# Annotated trials of an antibody Fv against CtsR

The target was the transcriptional regulator CtsR from Abyssicoccus albus (residues unprefixed): MHNMSDIIEEYIKELFRQADQDEVEIKRAQIAEKFDCVPSQLNYVIKTRFTNEHGYTIESKRGGGGYIRITRVETSDQDAFLARIRSLIGDGISFNHSVRILDGLEENELITNREKRLMASAIQREVIPVDMELRDMIRANMMHQFIDIIQFYD

The starting Fv (heavy chain H:, light chain L:, each numbered sequentially) was: VH: QVHLQQSGAELLRPGTSVKMSCKASGYIFTYSFFGWTKQRPGHGLEWIGDIYLEYGYTNYNEKFKGKATLTADKSSSTAYMQFSSLTSEDSAIYYCAREPRDSPDADDDEYWGQGTSVTVSS VL: DIILTQDELSNPVTSGESVSISCRSSKSLLYKGSVLLLNWFLQRPGQSPQLLIYLASKRASGVSDRFSGSGSGTDFTLEISRVKAEDVGVYYCQQFLSNQYTFGGGTKLEIK

Co-folded model of the target and the binder:
């Protein structure tokens, strides 16, 4: 774990553990000062690491004291979670969105790191060497098959 | 501000190889493709290929398969391109760029390095 | 490969005029019937290319509203209103529909 994005991500996750709640509120200035980072890097971390695909929702407020509110979506129902994942995949999906979903599946302990890497490698742009519309449709079909296997085999 | 710093100019002999680098500073964009583009003097832009920094997955222009090898070091946010069997046709400026996301939801987060000048003496 | 063809401008442009730069694709760049997978770049003399327009019509951050893009499947236009000296350079279109990305040959803008 070498980059600042990983460090900021872990810090935010630790805030969830300390609060023992499904919601944390983060002041932008405090994070920027603590990690000596630019606001755009914090926004990048939030946008890429704390997404619906990872089980989070984001509320951002402006005005005096500007903050970000991150809410962890609790689910104990694996079928409901996987139904949401199928909706995000849809009938066509990019490589970038697919790897975010795979990261979320790993974070929720539904797949191992090795399984994630196998799945990600199979859906690469180079592996599906057709124009984007058909490529996105093929990738979505593959992703749905992965979810089917996960649902049947735990 | 994101900045892409490319390695310095190279003067090389035919038949040798060269490896050039592109280091990103500023915020981390590991779920991004870093693309490489060739520009010969008096010519347009020619896409060589790209690499997805997070996983090291590559895509090549068919013309450059076997000629270019793209690698990356995620921990240092650095992309590399190696050219083999150099000829005078390889004399060009080589740019690296952070490409837009690979979807129709592409954003405007595209940044270019300053270019690396490669001259192959005949 | 998808071939992108750009025409040369017939005359240098007078400062303050409007100019249109065309890009024609050998294949439709439509995605799902409405999204156009074409970008426009400006390369100023001695500089790296800079993204101006993405998805045919969306201006990149910090790009003047004097730049606008439009297109239909295979025919694309970059419009530059009230041309300024800072607009001098070569304009390139790029497609990313195929996994073999290509650029147009470029259109040089000069001011007289």
């Amino acid at each position: 774990m070498h980059n600042m994005s990983d460090i900021i991500e872990e810090y935010i996750k630790e805030l969830f553990r300390q609060a023992d709640q499904d919601e944390v509120e983060i002041k932008r200035a405090q994070i920027a000062e603590k990690f000596d980072c630019v606001p755009s890097q914090l926004n990048y971390v939030i946008k890429t690491r704390f997404t619906n695909e990872h089980g989070y929702t984001i509320e951002s407020k402006r005005g005096g004291g500007g903050y970000i509110r991150i809410t962890r979506v609790e689910t104990s129902d694996q079928d409901a979670f996987l139904a949401r994942i199928r909706s995000l995949i849809g009938d066509g999906i990019s490589f970038n969105h697919s790897v975010r979903i795979l990261d979320g599946l790993e974070e929720n302990e539904l797949i191992t790191n090795r399984e994630k890497r196998l799945m990600a490698s199979a859906i690469q742009r180079e592996v599906i060497p057709v124009d984007m519309e058909l490529r996105d449709m093929i990738r979505a079909n593959m992703m749905h098959q992965f979810i089917d296997i996960i649902q049947f085999y735990d | 501000q994101v900045h892409l710093q490319q390695s310095g100019a190279e003067l090389l002999r035919p038949g040798t190889s060269v490896k050039m680098s592109c280091k990103a500073s500023g915020y981390i964009f590991t779920y991004s493709f870093f693309g490489w583009t060739k520009q010969r003097p008096g010519h347009g832009l020619e896409w060589i290929g790209d690499i997805y920094l997070e996983y090291g997955y590559t895509n090549y222009n068919e013309k450059f398969k076997g000629k270019a090898t793209l690698t990356a070091d995620k921990s240092s946010s650095t992309a590399y391109m190696q050219f083999s069997s150099l000829t005078s046709e390889d004399s060009a400026i080589y740019y690296c760029a952070r490409e837009p996301r690979d979807s129709p939801d592409a954003d405007d987060d595209e940044y270019w390095g300053q270019g690396t000048s490669v001259t192959v003496s005949s | 490969d998808i071939i992108l063809t750009q025409d040369e401008l017939s005359n240098p442009v007078t400062s303050g005029e409007s100019v249109s730069i065309s890009c024609r694709s050998s294949k439709s760049l439509l995605y799902k019937g409405s999204v156009l997978l074409l970008n426009w770049f400006l390369q100023r003399p001695g500089q790296s290319p800079q993204l101006l327009i993405y998805l045919a019509s969306k201006r990149a951050s910090g790009v003047s509203d004097r730049f606008s893009g439009s297109g239909s499947g295979t025919d694309f236009t970059l419009e530059i209103s009230r041309v300024k000296a800072e607009d001098v350079g070569v304009y390139y279109c790029q497609q990313f529909l195929s996994n073999q990305y290509t650029f147009g040959g470029g259109t040089k803008l000069e001011i007289k």

Every structure and binding effect described here was predicted by computer rather than measured.

Trial 1. The predicted annotation for L:L97V/L:S98K was strongly affinity-reducing. In the starting design, L:L97 lay against D131 and shared a backbone hydrogen bond with M132, while L:S98 only grazed D131 and R135. The variant could not be placed reliably on the target, so repulsion between the lysine and R135 is only a possibility. The starting design remained the parent, meaning the best design so far.

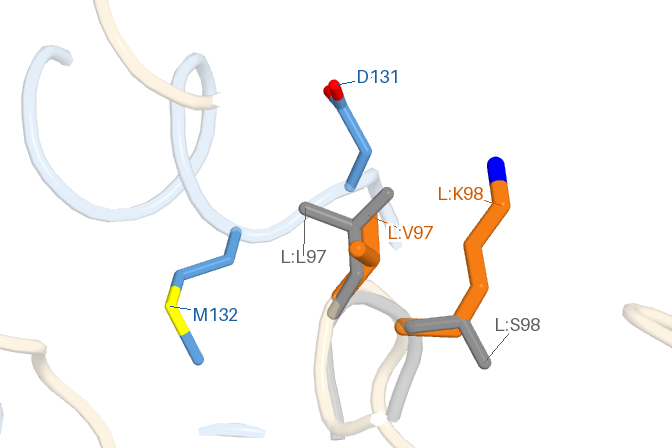
L:L97V/L:S98K beside D131 and M132, with old side chains gray, new ones orange and target residues blue. These views use one predicted model apiece and draw its polar contacts as dashes; the description keeps to bonds found in a majority of the models.

Trial 2. Owing to H:Y55W/H:D102G, the modelled complex weakened greatly. H:Y55 had rested on V99 and A120 and hydrogen-bonded to D103, and H:D102 had hydrogen-bonded to the backbone of F95 and N96. Tryptophan lacks tyrosine's hydroxyl and glycine has no side chain, so either replacement could have removed a polar anchor. No dependable pose emerged, and the parent stayed.

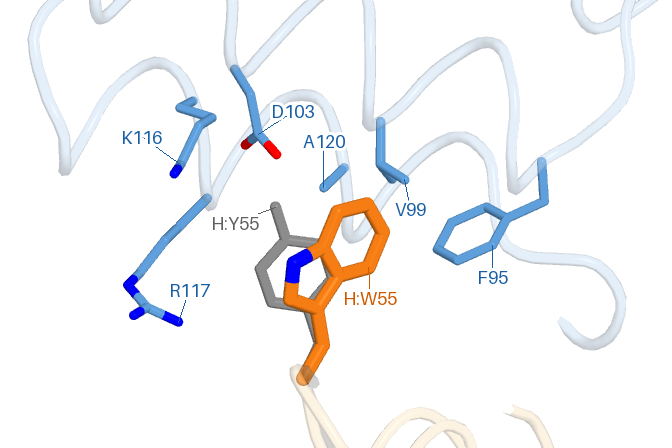
H:Y55W laid onto the parent's pose, near V99, D103 and A120.

Trial 3. The predicted status of H:Y27H/H:Y55W/L:Y31W was affinity much diminished versus the parent. H:Y27 had contacted Q41 and Y44, while L:Y31 had packed against M132, E133 and D136, hydrogen-bonding to the last. Both tryptophans displaced tyrosines bonded to target aspartates, a plausible cost, although the new contacts were too uncertain to read. The set was dropped.

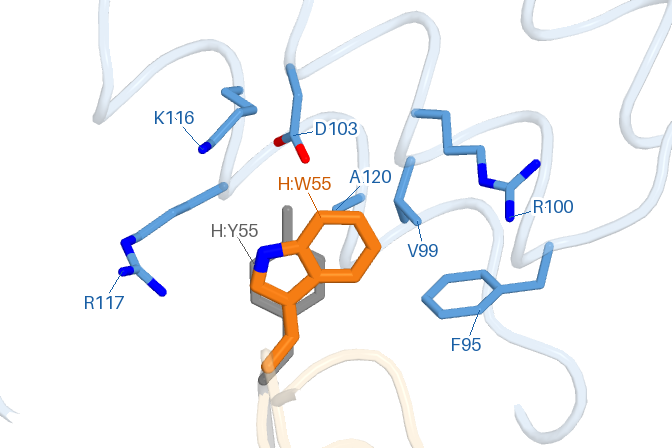
H:Y55W superimposed on the parent's pose, with V99, R100, D103 and R117.

Trial 4. The entry H:Y52H/H:Y55R had a strongly unfavorable effect on predicted binding. Histidine kept H:Y52's contact with F95 and hydrogen bond to N96, but no longer reached V99. Arginine formed a salt bridge with D103, yet gave up V99 and A120 and sat near the positive K116. H:Y57 also lost its hydrogen bond to the S121 backbone. The salt bridge apparently could not repay these costs, and the parent was kept.

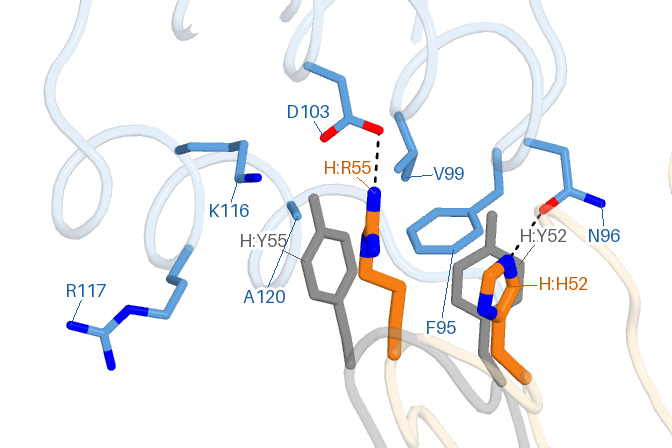
H:Y52H/H:Y55R among F95, N96, V99, D103 and K116.

Trial 5. Against the parent, H:Y27L/H:N59E/L:K27L was predicted to lose heavily on binding. H:N59 had touched R125 and hydrogen-bonded to the E126 backbone, and L:K27 had formed a salt bridge with D131. Leucine cannot make that bridge, glutamate may have repelled E126, and H:Y27L removed the ring lying on Q41 and Y44. Without a trustworthy pose these remained guesses, and the variant was discarded.

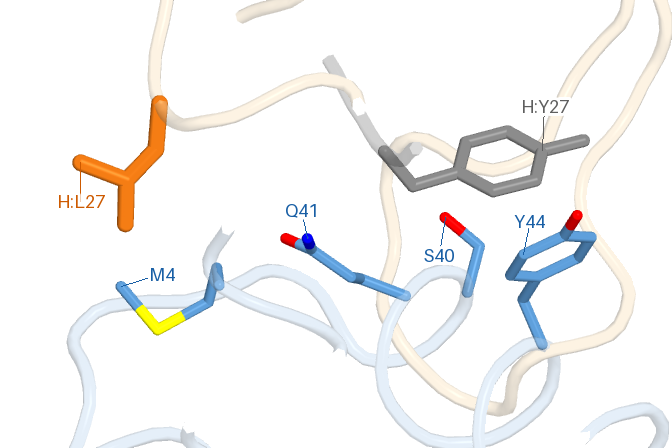
H:Y27L laid onto the parent's pose, beside Q41 and Y44.

Trial 6. For predicted binding to the target, H:Y55K/L:S98H was very harmful. The variant had no well-defined placement and was set aside. Lysine could in principle pair with D103, but a flexible cation near K116 was probably a poor substitute for a ring covering V99 and A120. The histidine, replacing a serine at the edge of D131 and R135, may also have contributed.

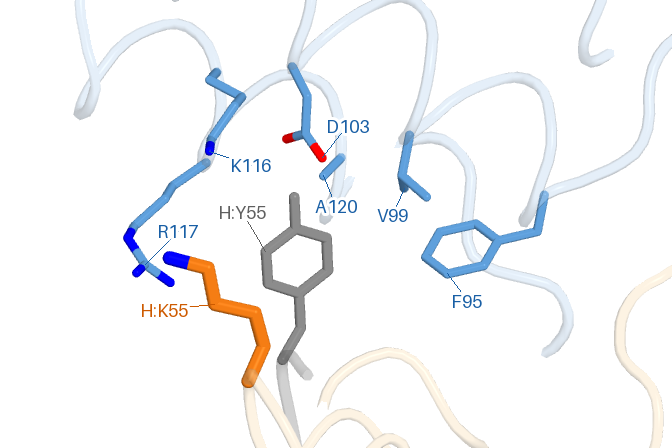
H:Y55K overlaid on the parent's pose, with V99, D103, K116 and A120.

Trial 7. H:D50G/L:L97Y was annotated as sharply reducing predicted affinity. Glycine removed the carboxylate that had paired with R125, and tyrosine put a large ring where leucine had fitted against D131. Crowding there might have disturbed the backbone hydrogen bond to M132, but no reliable structure was available to check. The parent was unchanged.

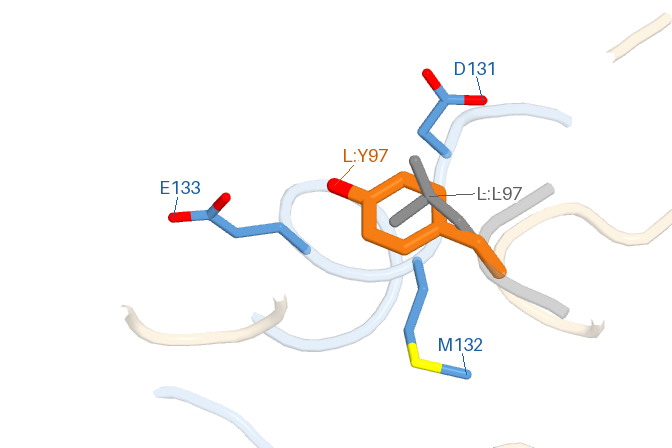
L:L97Y next to D131, M132 and E133.

Trial 8. Owing to H:I28T/L:L97V, the modelled complex strengthened, and this variant became the parent. H:T28 still touched target N3, and L:V97 kept both the D131 contact and the backbone bond to M132. Elsewhere, H:Y31 gained packing with R100 and H:Y52 with N96, although H:E54 came near the like-charged D103. The contacts at the replaced positions did not explain the gain. Valine's acceptance here did point toward L:S98K as the problem in trial 1.

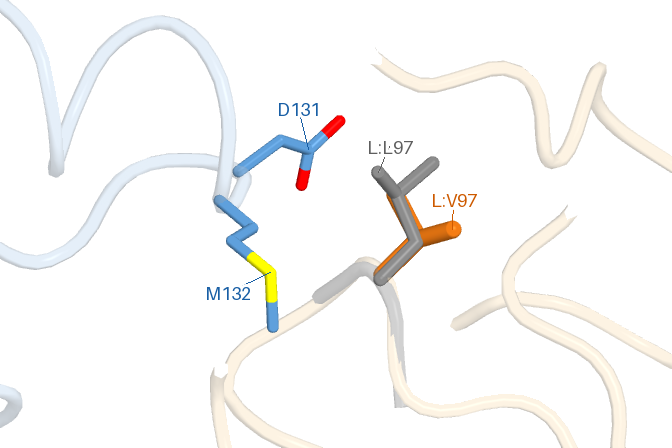
L:L97V beside D131 and M132.

Trial 9. H:D50Q/H:Y55H left predicted affinity greatly diminished versus the parent. Neutral glutamine could not preserve the salt bridge from H:D50 to R125, and histidine offered V99 and A120 a smaller, more polar ring than tyrosine. Either change might have mattered, and the binding geometry was unresolved. Neither was carried forward.

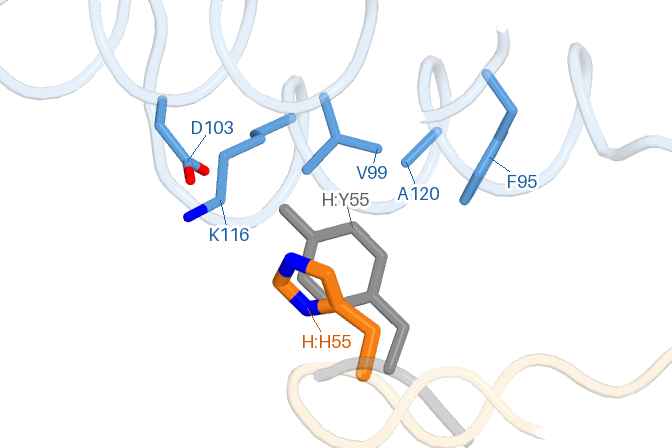
H:Y55H laid onto the parent's pose, near V99, D103 and A120.

Trial 10. The computed effect of H:F33N/H:Y57H was highly unfavorable for binding. Both original rings had leaned on F95, and H:Y57 had also covered A120, S121 and Q124 while hydrogen-bonding to the S121 backbone. Smaller polar residues probably buried F95 less well, though the variant gave no convincing pose. The parent stood.

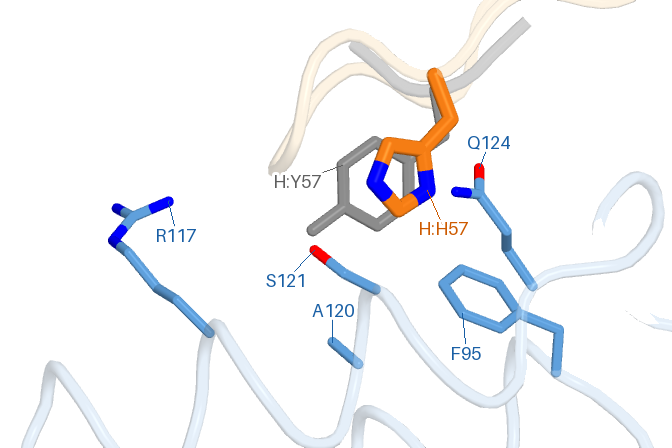
H:Y57H with F95, A120, S121 and Q124.

Trial 11. Against the parent, H:D50V/H:R101D was predicted to win on binding, and both replacements were adopted. H:R101 had held no stable contact, whereas aspartate packed against N96 and hydrogen-bonded to it. Valine surrendered the salt bridge and merely brushed R125, but H:N59 gained hydrogen bonds to R125 and E126, and H:D102 a salt bridge with R135. These new polar contacts seemingly outweighed the losses, which included H:F33's packing on F95. Neither replacement could be credited alone.

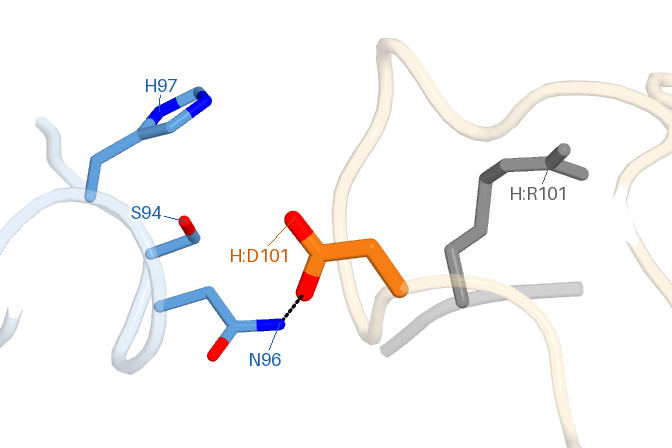
H:R101D beside S94, N96 and H97 of the target.

Trial 12. For modelled binding, H:Y31L/H:F33G was severely harmful and was rejected. H:Y31 had lain across V99 and R100, hydrogen-bonding to D103 and, through its backbone, to N96. Leucine has no hydroxyl to offer D103. H:F33 hardly met the target by then, but glycine could have loosened its loop. The variant's own contacts could not be established.

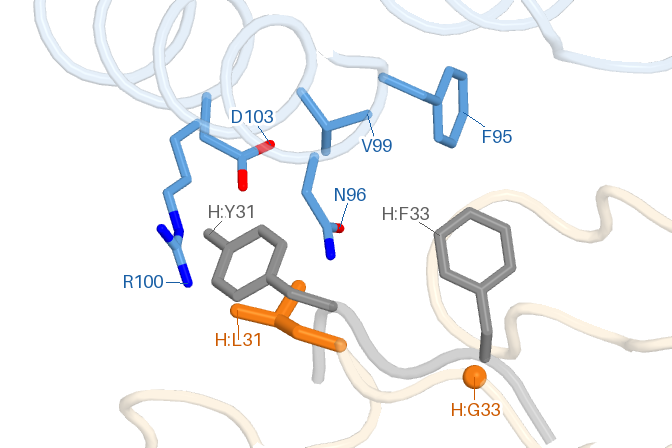
H:Y31L/H:F33G laid onto the parent's pose, with F95, N96, V99, R100 and D103.

Trial 13. The predicted annotation for H:Y52K/H:D101R was strongly affinity-reducing, so the parent was retained. Both original residues had hydrogen-bonded to N96, and H:Y52 had also pressed against F95. No credible pose was found, but two long cations presumably suited this patch less well than a ring and a short acid.

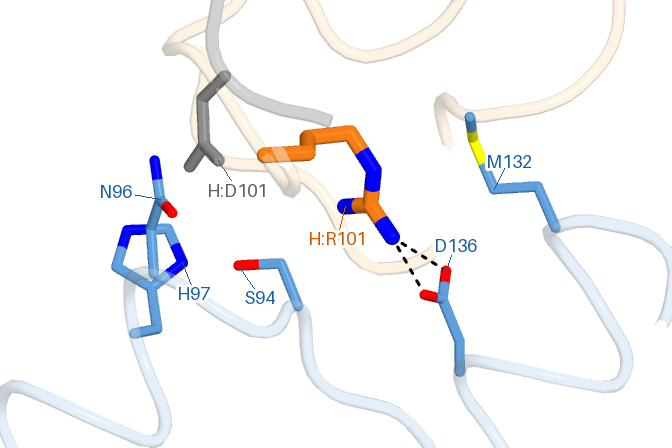
H:D101R near S94, N96 and M132.

Trial 14. Owing to H:V50D/H:Y57V/L:N99T, the predicted complex weakened substantially. Aspartate restored the salt bridge with R125, and threonine packed against R125 and P129, which asparagine had only skimmed. However, H:V57 kept just F95 and Q124, losing A120, S121 and the backbone hydrogen bond. H:N59 and H:D102 also lost their polar links to R125. The restored bridge seemed insufficient compensation, and the parent stayed.

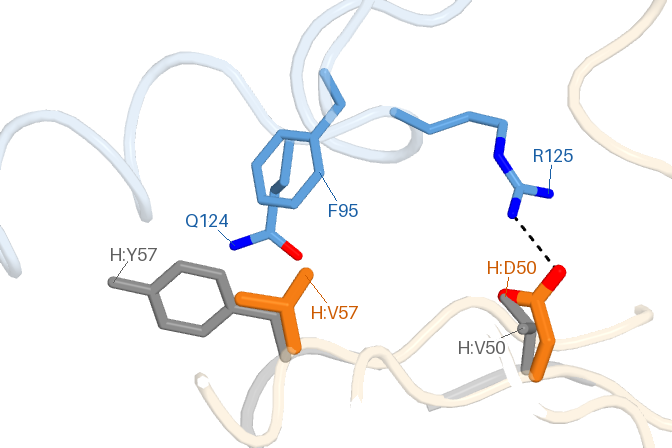
H:Y57V/H:V50D with F95, Q124 and R125, the parent laid onto the variant's pose.

Trial 15. With H:Y57R/H:T58V/L:S98K, expected affinity fell far below the parent's, and the set was dropped. H:T58 and L:S98 had made only glancing contacts, so losing the H:Y57 ring from F95, A120 and S121 was a natural explanation. Yet L:S98K was already suspect from trial 1, and the uncertain pose could not settle the matter.

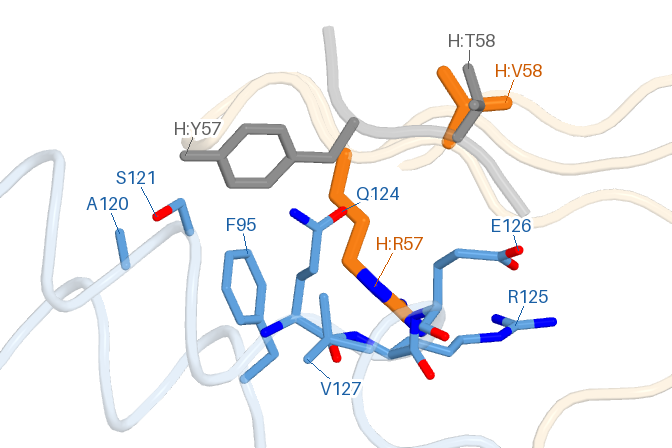
H:Y57R/H:T58V overlaid on the parent's pose, near F95, S121, Q124 and E126.

Trial 16. The entry H:S103D/H:D105Y/L:K32R was favorable for predicted binding and became the parent. L:R32 reproduced lysine's salt bridge with D91 and its packing and backbone hydrogen bond with E133. H:D103 stayed peripheral, grazing S94, and H:Y105 had no lasting contact where aspartate had brushed target H97. The benefit may have been indirect, through a shift in CDR-H3: H:D101 gained a salt bridge with R100, while H:D102 exchanged bridges with R125 and R135 for hydrogen bonds to the F95 and N96 backbone.

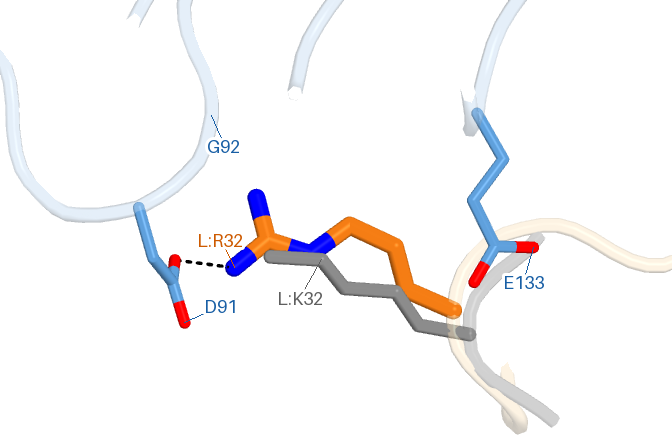
L:K32R beside D91, G92 and E133.

Trial 17. Against the parent, H:Y52V/L:N99F lost by a wide margin on predicted binding and was not kept. L:F99 retained the R125 packing and added P129 and a backbone hydrogen bond to R125. Valine, however, touched only F95, giving up H:Y52's packing with N96 and V99 and its hydrogen bond to N96. H:D102 also lost its bond to the F95 backbone. These losses probably outweighed the light chain's new contacts.

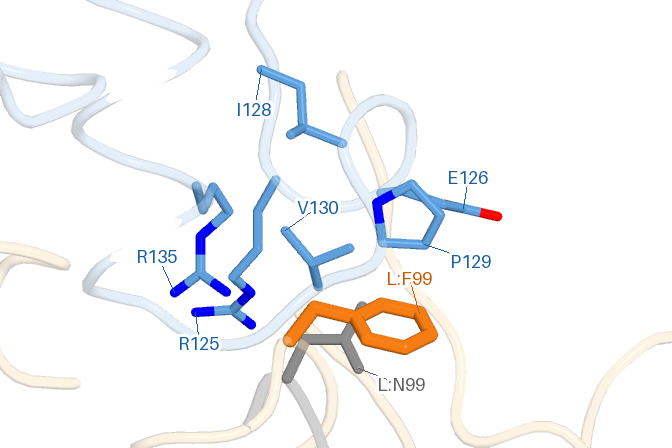
L:N99F among R125, E126, P129 and R135.

The best design came from trial 16 and was predicted to bind far better than the start. It carried H:I28T/H:D50V/H:R101D/H:S103D/H:D105Y/L:K32R/L:L97V: VH: QVHLQQSGAELLRPGTSVKMSCKASGYTFTYSFFGWTKQRPGHGLEWIGVIYLEYGYTNYNEKFKGKATLTADKSSSTAYMQFSSLTSEDSAIYYCAREPDDDPYADDDEYWGQGTSVTVSS VL: DIILTQDELSNPVTSGESVSISCRSSKSLLYRGSVLLLNWFLQRPGQSPQLLIYLASKRASGVSDRFSGSGSGTDFTLEISRVKAEDVGVYYCQQFVSNQYTFGGGTKLEIK

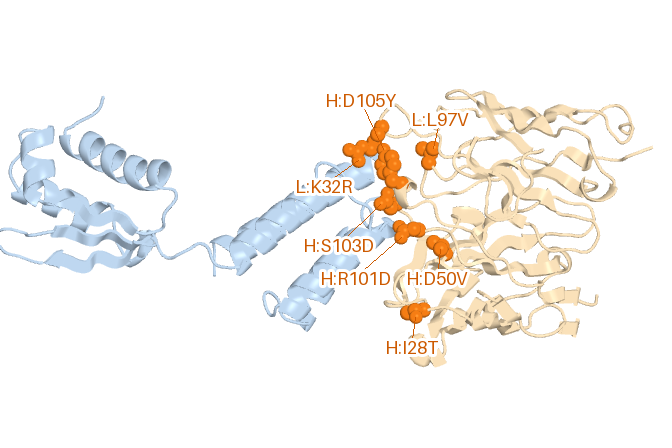
The whole final complex, with the target pale blue, the binder pale orange and side chains that differ from the start as orange spheres.

The predictions favored tyrosines at H:31, H:52, H:55 and H:57, covering the helical surface around F95, V99 and A120 and supplying hydrogen bonds to N96, D103 and the S121 backbone. Every variant that replaced one fared far worse, although each also carried other changes. Beside these rings, the favored design placed short acids at H:101 and H:102 to engage N96, R100 and the F95 backbone.

On the light chain, the preferred arrangement surrounded M132 with L:Y31, L:L37 and L:F96, kept a compact aliphatic residue at L:97 with its backbone bond, and set cations at L:27 and L:32 opposite D131 and D91. H:N59, H:K65 and L:Y101 held R125 and E126, and the salt bridge from H:50 was dispensable when valine came with H:R101D.

The predictions argued against shrinking the heavy-chain contact tyrosines or exchanging them for cations, against tryptophan at H:55, and probably against lysine at L:98. Variants that gained a salt bridge while giving up one of those rings were still predicted to bind much worse.